# A minibinder interface on the flagellar repressor FlbT

The binder covered a surface of FlbT, a flagellar biosynthesis repressor from Alphaproteobacteria, that ran from a set of strands across a largely hydrophobic helical face bordered by charged residues. Its first two helices supplied the contacts.

Target sequence: MTLKLTLKPGERIAINGAVLVNGDRRAVFAVENQARILREKDILRPHEADSPAKQIYLPIMMMALEPEEKERFLPHYEARLTEFAEAVTDAAALQTCARLAAAVANEEFYLALTLCRRLIEFEKTRLAHVA

Starting binder, 65 residues: MSEEIEEMREALRKVTRILFLLDGKEPTEEEFEAAVDEDMAFFFPGDEDYEAYLKANGSSAKKKQ

A model of the two together, with the target as the first chain:
Amino acid sequence: MTLKLTLKPGERIAINGAVLVNGDRRAVFAVENQARILREKDILRPHEADSPAKQIYLPIMMMALEPEEKERFLPHYEARLTEFAEAVTDAAALQTCARLAAAVANEEFYLALTLCRRLIEFEKTRLAHVA
Amino acid sequence: MSEEIEEMREALRKVTRILFLLDGKEPTEEEFEAAVDEDMAFFFPGDEDYEAYLKANGSSAKKKQ
Repeated sequence: MTLKLTLKPGERIAINGAVLVNGDRRAVFAVENQARILREKDILRPHEADSPAKQIYLPIMMMALEPEEKERFLPHYEARLTEFAEAVTDAAALQTCARLAAAVANEEFYLALTLCRRLIEFEKTRLAHVA
Repeated sequence: MSEEIEEMREALRKVTRILFLLDGKEPTEEEFEAAVDEDMAFFFPGDEDYEAYLKANGSSAKKKQ
């Protein structure tokens, strides 16, 4: 999978555990093979994990940042995903859960986080309709 | 059990350091350890062994820079 990264001046990004800080000009990169990527906008803190889907997101993000410690975070991710999937009946959301699990198993953490953001949006849409 | 807690805390220190670098922030030592404590609480909610560990290691929030 090829990924195009456009970095604004001063923007920060983590790639394979290294944090890069862009200089004074916009930069564009093509990432031509698999890499562990987290952008500043992708950060989630524990106090922000106030929904079931965000509680799945957090351990995945930590595995992406520190894969040597993956085995410490996997059980927590698995438990939260199981709880979410058991509480949901929407077929598209359950399909997203299955794709998310496959991405994590293949260590495709950038894809896994993207899929998890869809679950977060699913939650927002349901809460918005209830209100 | 104490070993598991210390190993998780060290793992979370590594993650937390990267997260502050991504934010472009230089935390004080107190701010850094508070963030690690938040991460630990997420992974050990209501854990008696973790609460005992905190009590024994107590006043880290009062450390000076």

All structures and outcomes were computed, and nothing was measured in a laboratory. Each design added several binder replacements to the running best, initially the starting sequence, and was compared with it.

## The helical face and the strands

In A11L/V15Q/T16N, binder Ala11 had touched target Glu69, Val15 had lain against target Met62 and Phe73, and Thr16 had no steady partner. The predicted binding call was no change. Leu11 additionally reached the target's Arg72 and Phe73, while Gln15 and Asn16 hydrogen-bonded to its Met62 backbone and Arg45, respectively. The cost of stripping water from these polar groups may have offset the new bonds.

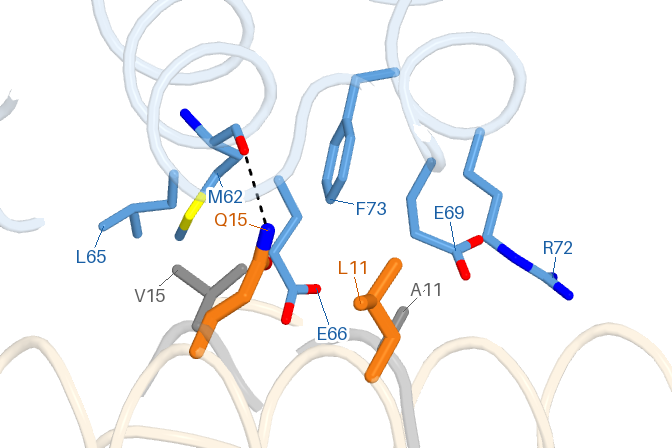
V15Q and A11L beside target Met62, Glu69 and Phe73, with old side chains gray, new ones orange and target residues blue. Here and below, any dashes link polar atoms that lie close in one sampled model; the discussion ignores those that don't recur across predictions.

F20Y/L22F/F43M altered the binder's unengaged Phe20, its Leu22 between the target's strands and Ile43, and its Phe43 against target Pro59, Met62, Phe73 and His76. This pushed predicted binding downward. Tyr20 found no partner, Phe22 lost target Leu38, and Met43 lost target Pro59, suggesting a poorer fit at either hydrophobic site.

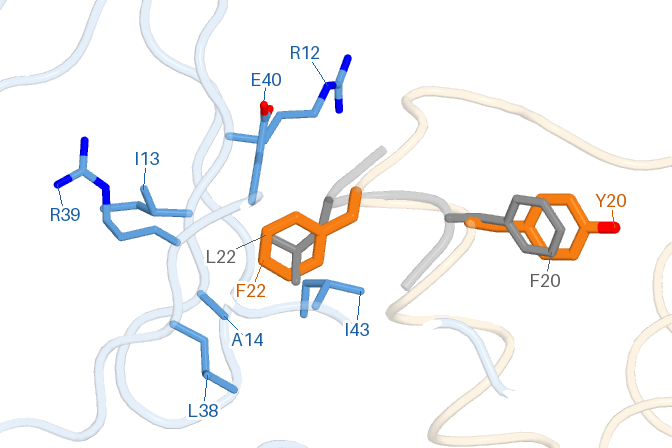
L22F and F20Y near target Arg12, Ala14, Leu38 and Ile43.

V15M/L21A/D39M replaced binder Val15 and Asp39, both touching target Met62, and Leu21, which met target Val19 and bonded through its backbone to Arg12. Modelled binding was essentially unchanged. Met15 spread toward target Leu65 and Glu69, and Met39 reached target Pro46, without net benefit. Ala21 kept the backbone bond, which needs no particular side chain.

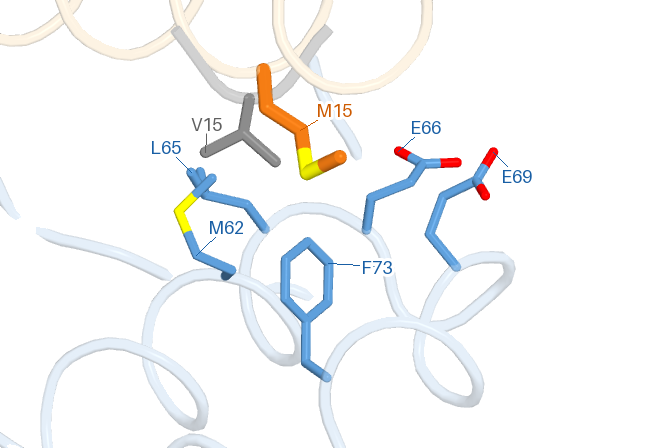
V15M among target Met62, Leu65, Glu69 and Phe73.

In L12I/I18V/D39E, binder Leu12 had touched target Met62 and Phe73, Ile18 target Leu65, and Asp39 target Met62. The computed call was no change. Ile12 retained only Phe73 and Val18 merely grazed its neighbours, while Glu39 added target Pro46. These conservative changes were apparently tolerated or cancelled out.

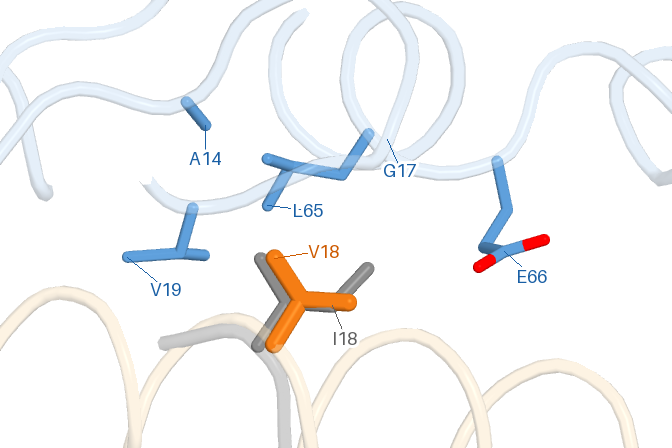
I18V near target Ala14, Val19 and Leu65.

## The hydrophobic centre and its rim

L19Q/F42W/F43Y changed binder Leu19, lying on target Ile43, Met61 and Leu65, and the binder's paired phenylalanines around target Pro59. Predicted binding moved downward. Gln19 kept only Ile43, neither new ring held Pro59, and Tyr43 retained only target His76. Added polarity and bulk probably suited this oily surface poorly.

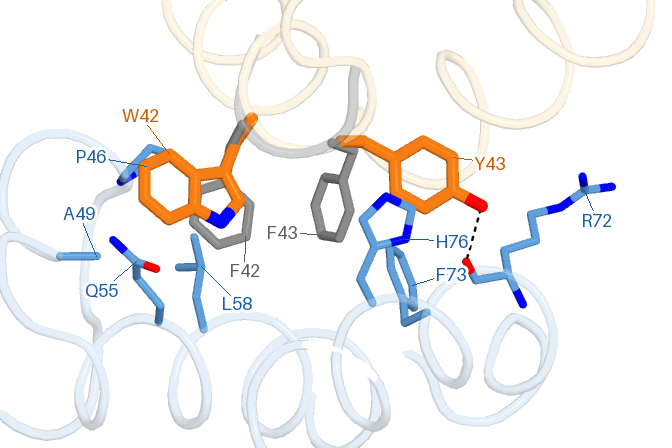
F42W and F43Y near target Pro46, Leu58 and His76.

E7N/L12W/L21Y replaced binder Glu7, salt-bridged to target Arg72, along with Leu12 on target Met62 and Phe73, and Leu21 on target Val19. Modelled binding was impaired. Asn7 lacked the charge for a salt bridge, Trp12 added target Pro46, and Tyr21 gained nothing. Binder Leu19 lost target Met61 and Leu65, possibly because the larger rings shifted the helix.

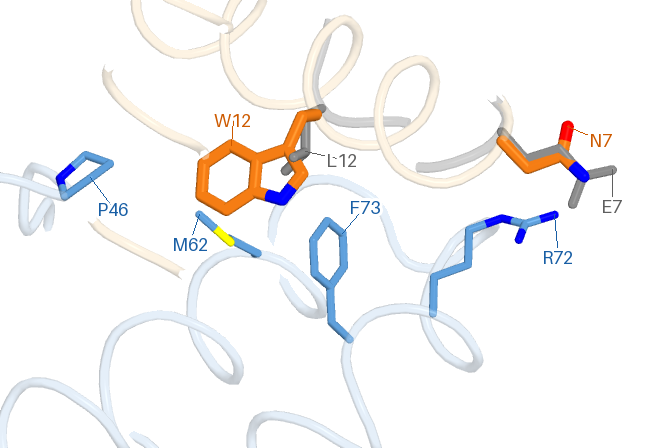
L12W and E7N beside target Pro46, Met62, Arg72 and Phe73.

E7M/L19H/L21F revisited the binder's Glu7 at target Arg72, Leu19 at target Ile43, Met61 and Leu65, and Leu21 at target Val19. The predicted call was a loss. Met7 forfeited the salt bridge, and Phe21 kept the old contacts. His19 hydrogen-bonded to target Arg45 but, like glutamine, left Met61 and Leu65, suggesting a preference for nonpolar packing there.

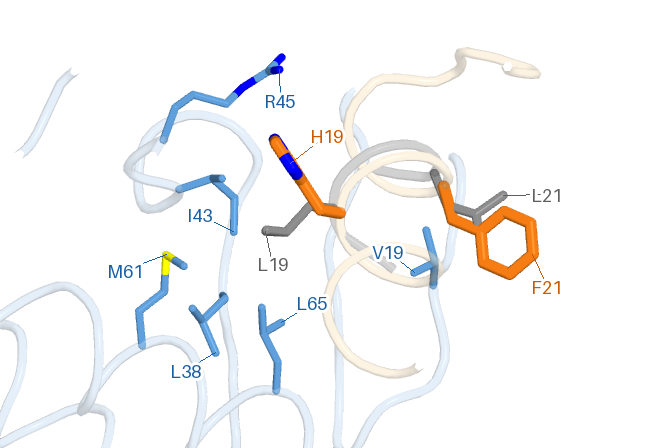
L19H and L21F near target Val19, Ile43, Arg45 and Met61.

In K14R/E38M/F43Y, binder Lys14 had paired with target Glu69, Glu38 had hydrogen-bonded to target His47, and Phe43 had covered the patch around target Met62. Computed binding went down. Arg14 bridged both target Glu66 and Glu69, but Met38 lost the hydrogen bond, and Tyr43 again left target Pro59 and Met62. Those losses plausibly outweighed the extra charge pairing.

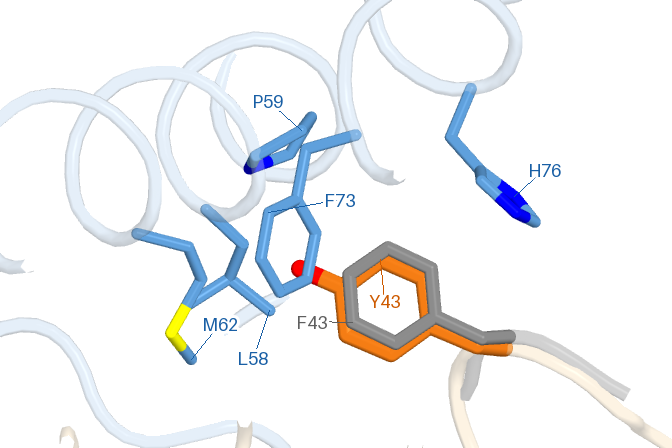
F43Y beside target Pro59, Met62, Phe73 and His76.

## Around target Arg45 and Pro46

R9A/A11L/D23E changed the binder's unengaged Arg9, its Ala11 on target Glu69, and its Asp23, which paired with target Arg45 but sat near the like-charged Glu40. Predicted binding improved, and this became the running best. Ala9 made no steady contact, while Leu11 spanned target Glu66, Glu69 and Phe73. The longer Glu23 kept the salt bridge, touched target Ile43 and escaped Glu40. Reduced repulsion may have helped, although no replacement was tested alone.

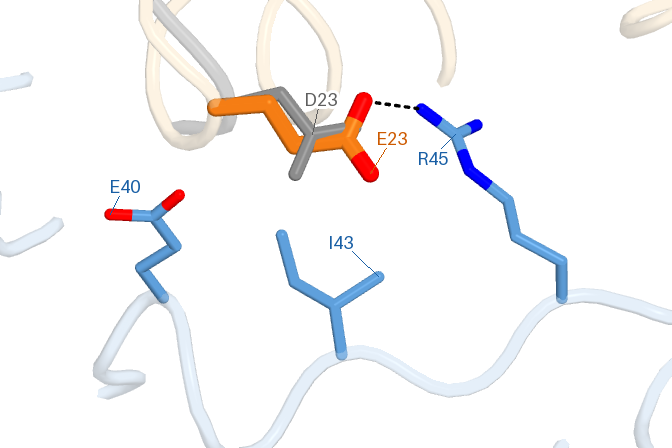
D23E among target Glu40, Ile43 and Arg45.

In A35Y/D39A/F42M, binder Ala35 had grazed target Arg45, Asp39 had grazed target Pro46 and Met62, and Phe42 had rested on target Pro46, Gln55, Leu58 and His76. The modelled call was a large loss. Tyr35 settled on Arg45 and Pro46, Ala39 touched only Pro46, and Met42 lost His76. Losing the ring or crowding Arg45 might have contributed, but the contacts did not explain so steep a fall.

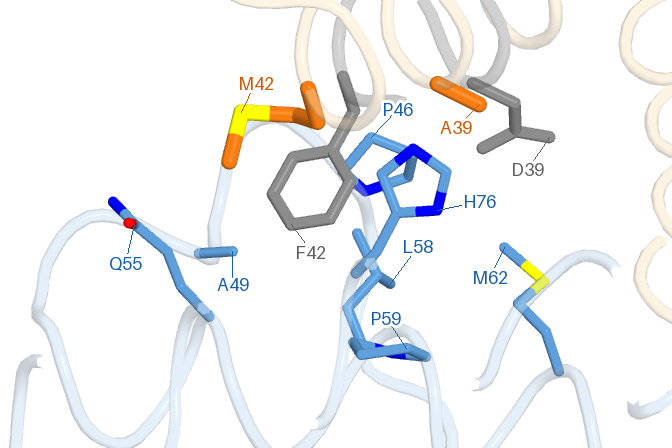
F42M and D39A near target Pro46, Gln55, Leu58 and His76.

E33F/D39M/F44Y replaced binder Glu33 and Phe44, neither with a steady partner, and the loosely placed Asp39. This pushed predicted binding upward and gave a new running best. Only Met39 steadily touched the target, lying on Pro46 and Met62, nonpolar neighbours that should suit it better than a carboxylate. However, D39M had earlier appeared in a neutral design, so its companions or the new background probably mattered too.

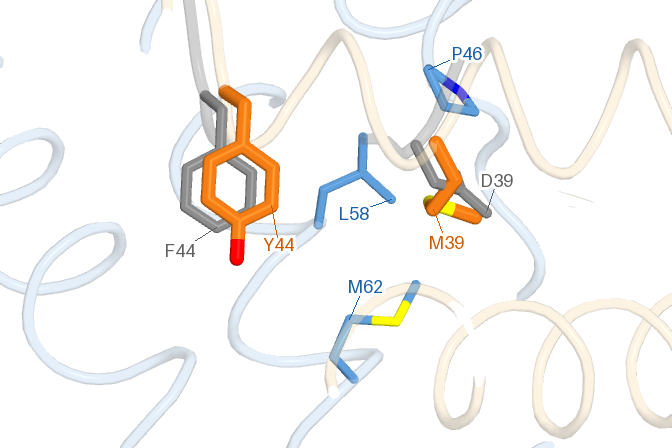
D39M and F44Y with target Pro46, Leu58 and Met62.

T16N/L21A/A56E altered binder Thr16, brushing target Arg45, Leu21, against target Arg12 and Val19, and the unengaged Ala56. Computed binding was about unchanged. Asn16 again hydrogen-bonded to Arg45 without evident benefit, Ala21 preserved its contacts, and Glu56 found none. These side chains apparently contributed little.

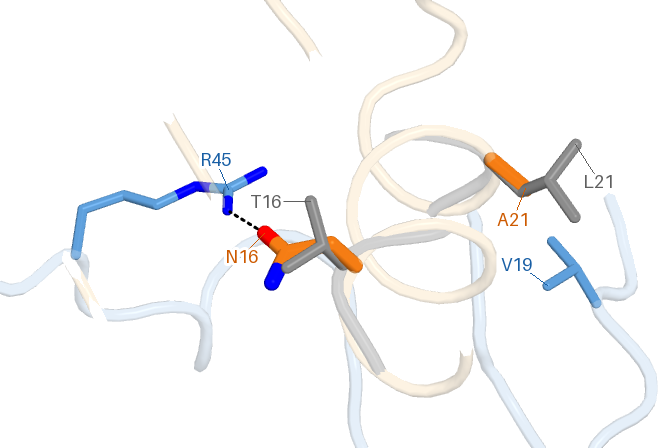
L21A and T16N beside target Val19 and Arg45.

## Target Met62, Phe73 and the flanking contacts

In V15Q/L21A/S60L, binder Val15 had touched target Met62, Leu21 target Arg12 and Val19, and Ser60 nothing steadily. The predicted call was a loss. Gln15 again bonded to the Met62 backbone, Ala21 lost Val19, Leu60 stayed unengaged, and binder Phe43 lost its backbone bond to target His76. Since V15Q and L21A had each appeared in neutral designs, the cause remained uncertain.

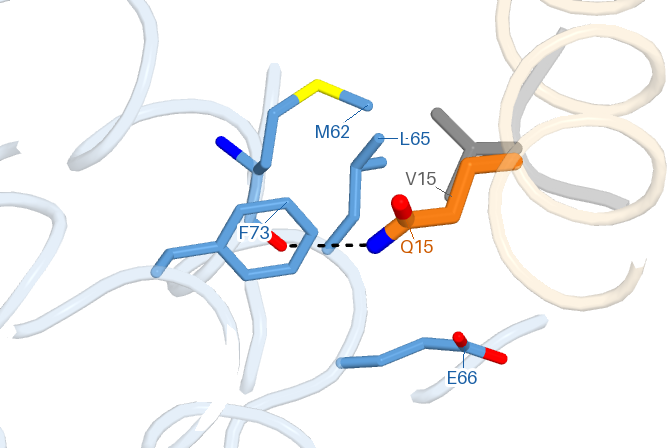
V15Q among target Met62, Leu65, Glu66 and Phe73.

E7D/F20Y/F43L changed binder Glu7, paired with target Arg72, Phe20, skimming target Arg45, and Phe43, on target Pro59, Met62, Phe73 and His76. Modelled binding fell. Asp7 seemed too short for the salt bridge, Tyr20 still only skimmed Arg45, and Leu43 lost Pro59 and Phe73. Every substitute for Phe43 had lost Pro59, suggesting that its plain ring fitted best.

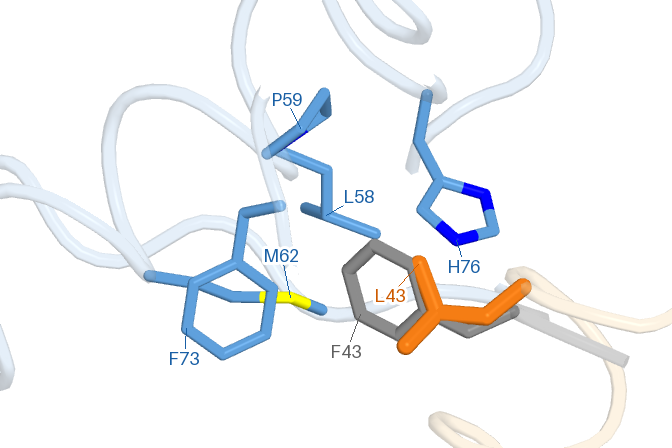
F43L beside target Pro59, Met62, Phe73 and His76.

In L21Q/G24P/E38L, binder Leu21 had bonded through its backbone to target Arg12, Gly24 had grazed that arginine, and Glu38 had met target Pro46 and hydrogen-bonded to His47. Predicted binding was severely impaired. The binder could not be placed reliably, so new contacts were unknown. Proline may have distorted the turn after the first helix, and leucine could not reproduce the side-chain bond to His47.

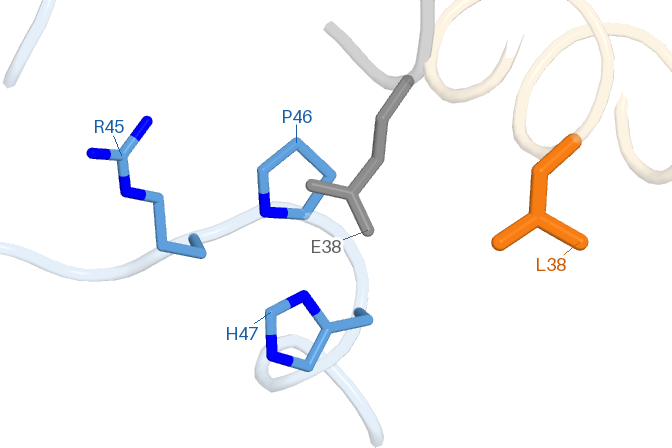
E38L near target Arg45, Pro46 and His47, with the variant laid onto the earlier design's pose.

L11A/E23D/M39D restored the starting residues at binder Leu11, which lay on target Glu66, Glu69 and Phe73, Glu23, on target Ile43 and Arg45, and Met39, on target Pro46 and Met62. The computed call was a large loss. Ala11 exchanged Glu66 for target Arg72, Asp23 left Ile43 and again approached target Glu40, and Asp39 lost Pro46. This supported the three residues as a group without apportioning credit.

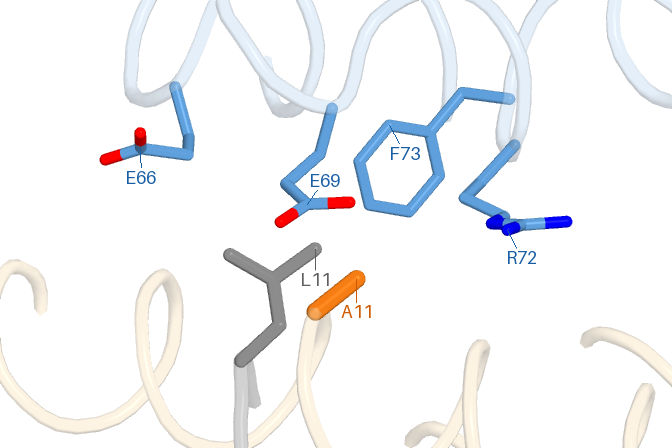
L11A among target Glu66, Glu69, Arg72 and Phe73.

## The whole interface

The best design overall carried R9A/A11L/D23E/E33F/D39M/F44Y. Its interface was modelled with confidence, and its predicted binding exceeded that of the start.

Final binder: MSEEIEEMAELLRKVTRILFLLEGKEPTEEEFFAAVDEMMAFFYPGDEDYEAYLKANGSSAKKKQ

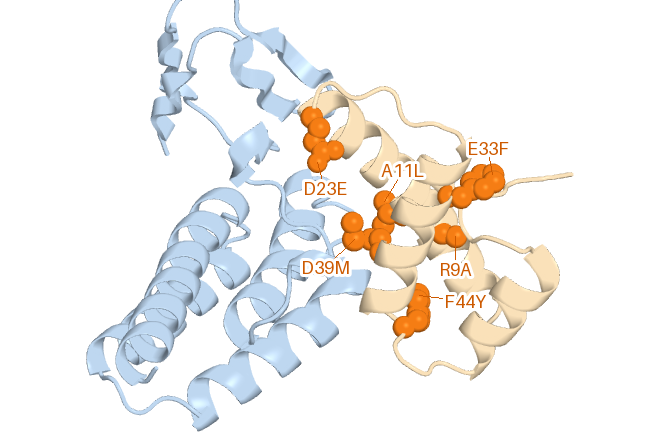
The final complex, with the target pale blue, the binder pale orange and side chains differing from the start as orange spheres.

The predictions favored nonpolar cover for the target's helical face: binder Leu11, Met39 and Phe43 around target Met62 and Phe73, and Phe42 on target Leu58. Leucines at binder positions 19 and 22 suited target Ile43 and its neighbours. At the rim, they favored binder glutamates at 7, 23 and 38, reaching target Arg72, Arg45 and His47, while binder position 21 mainly supplied a backbone bond to target Arg12.

Although replacements were only tested in groups, the predictions argued against polar residues at binder position 19, substitutes for its Phe42 or Phe43, aromatic rings at 21 or 22, shortened or neutralized rim glutamates, and possibly proline at 24.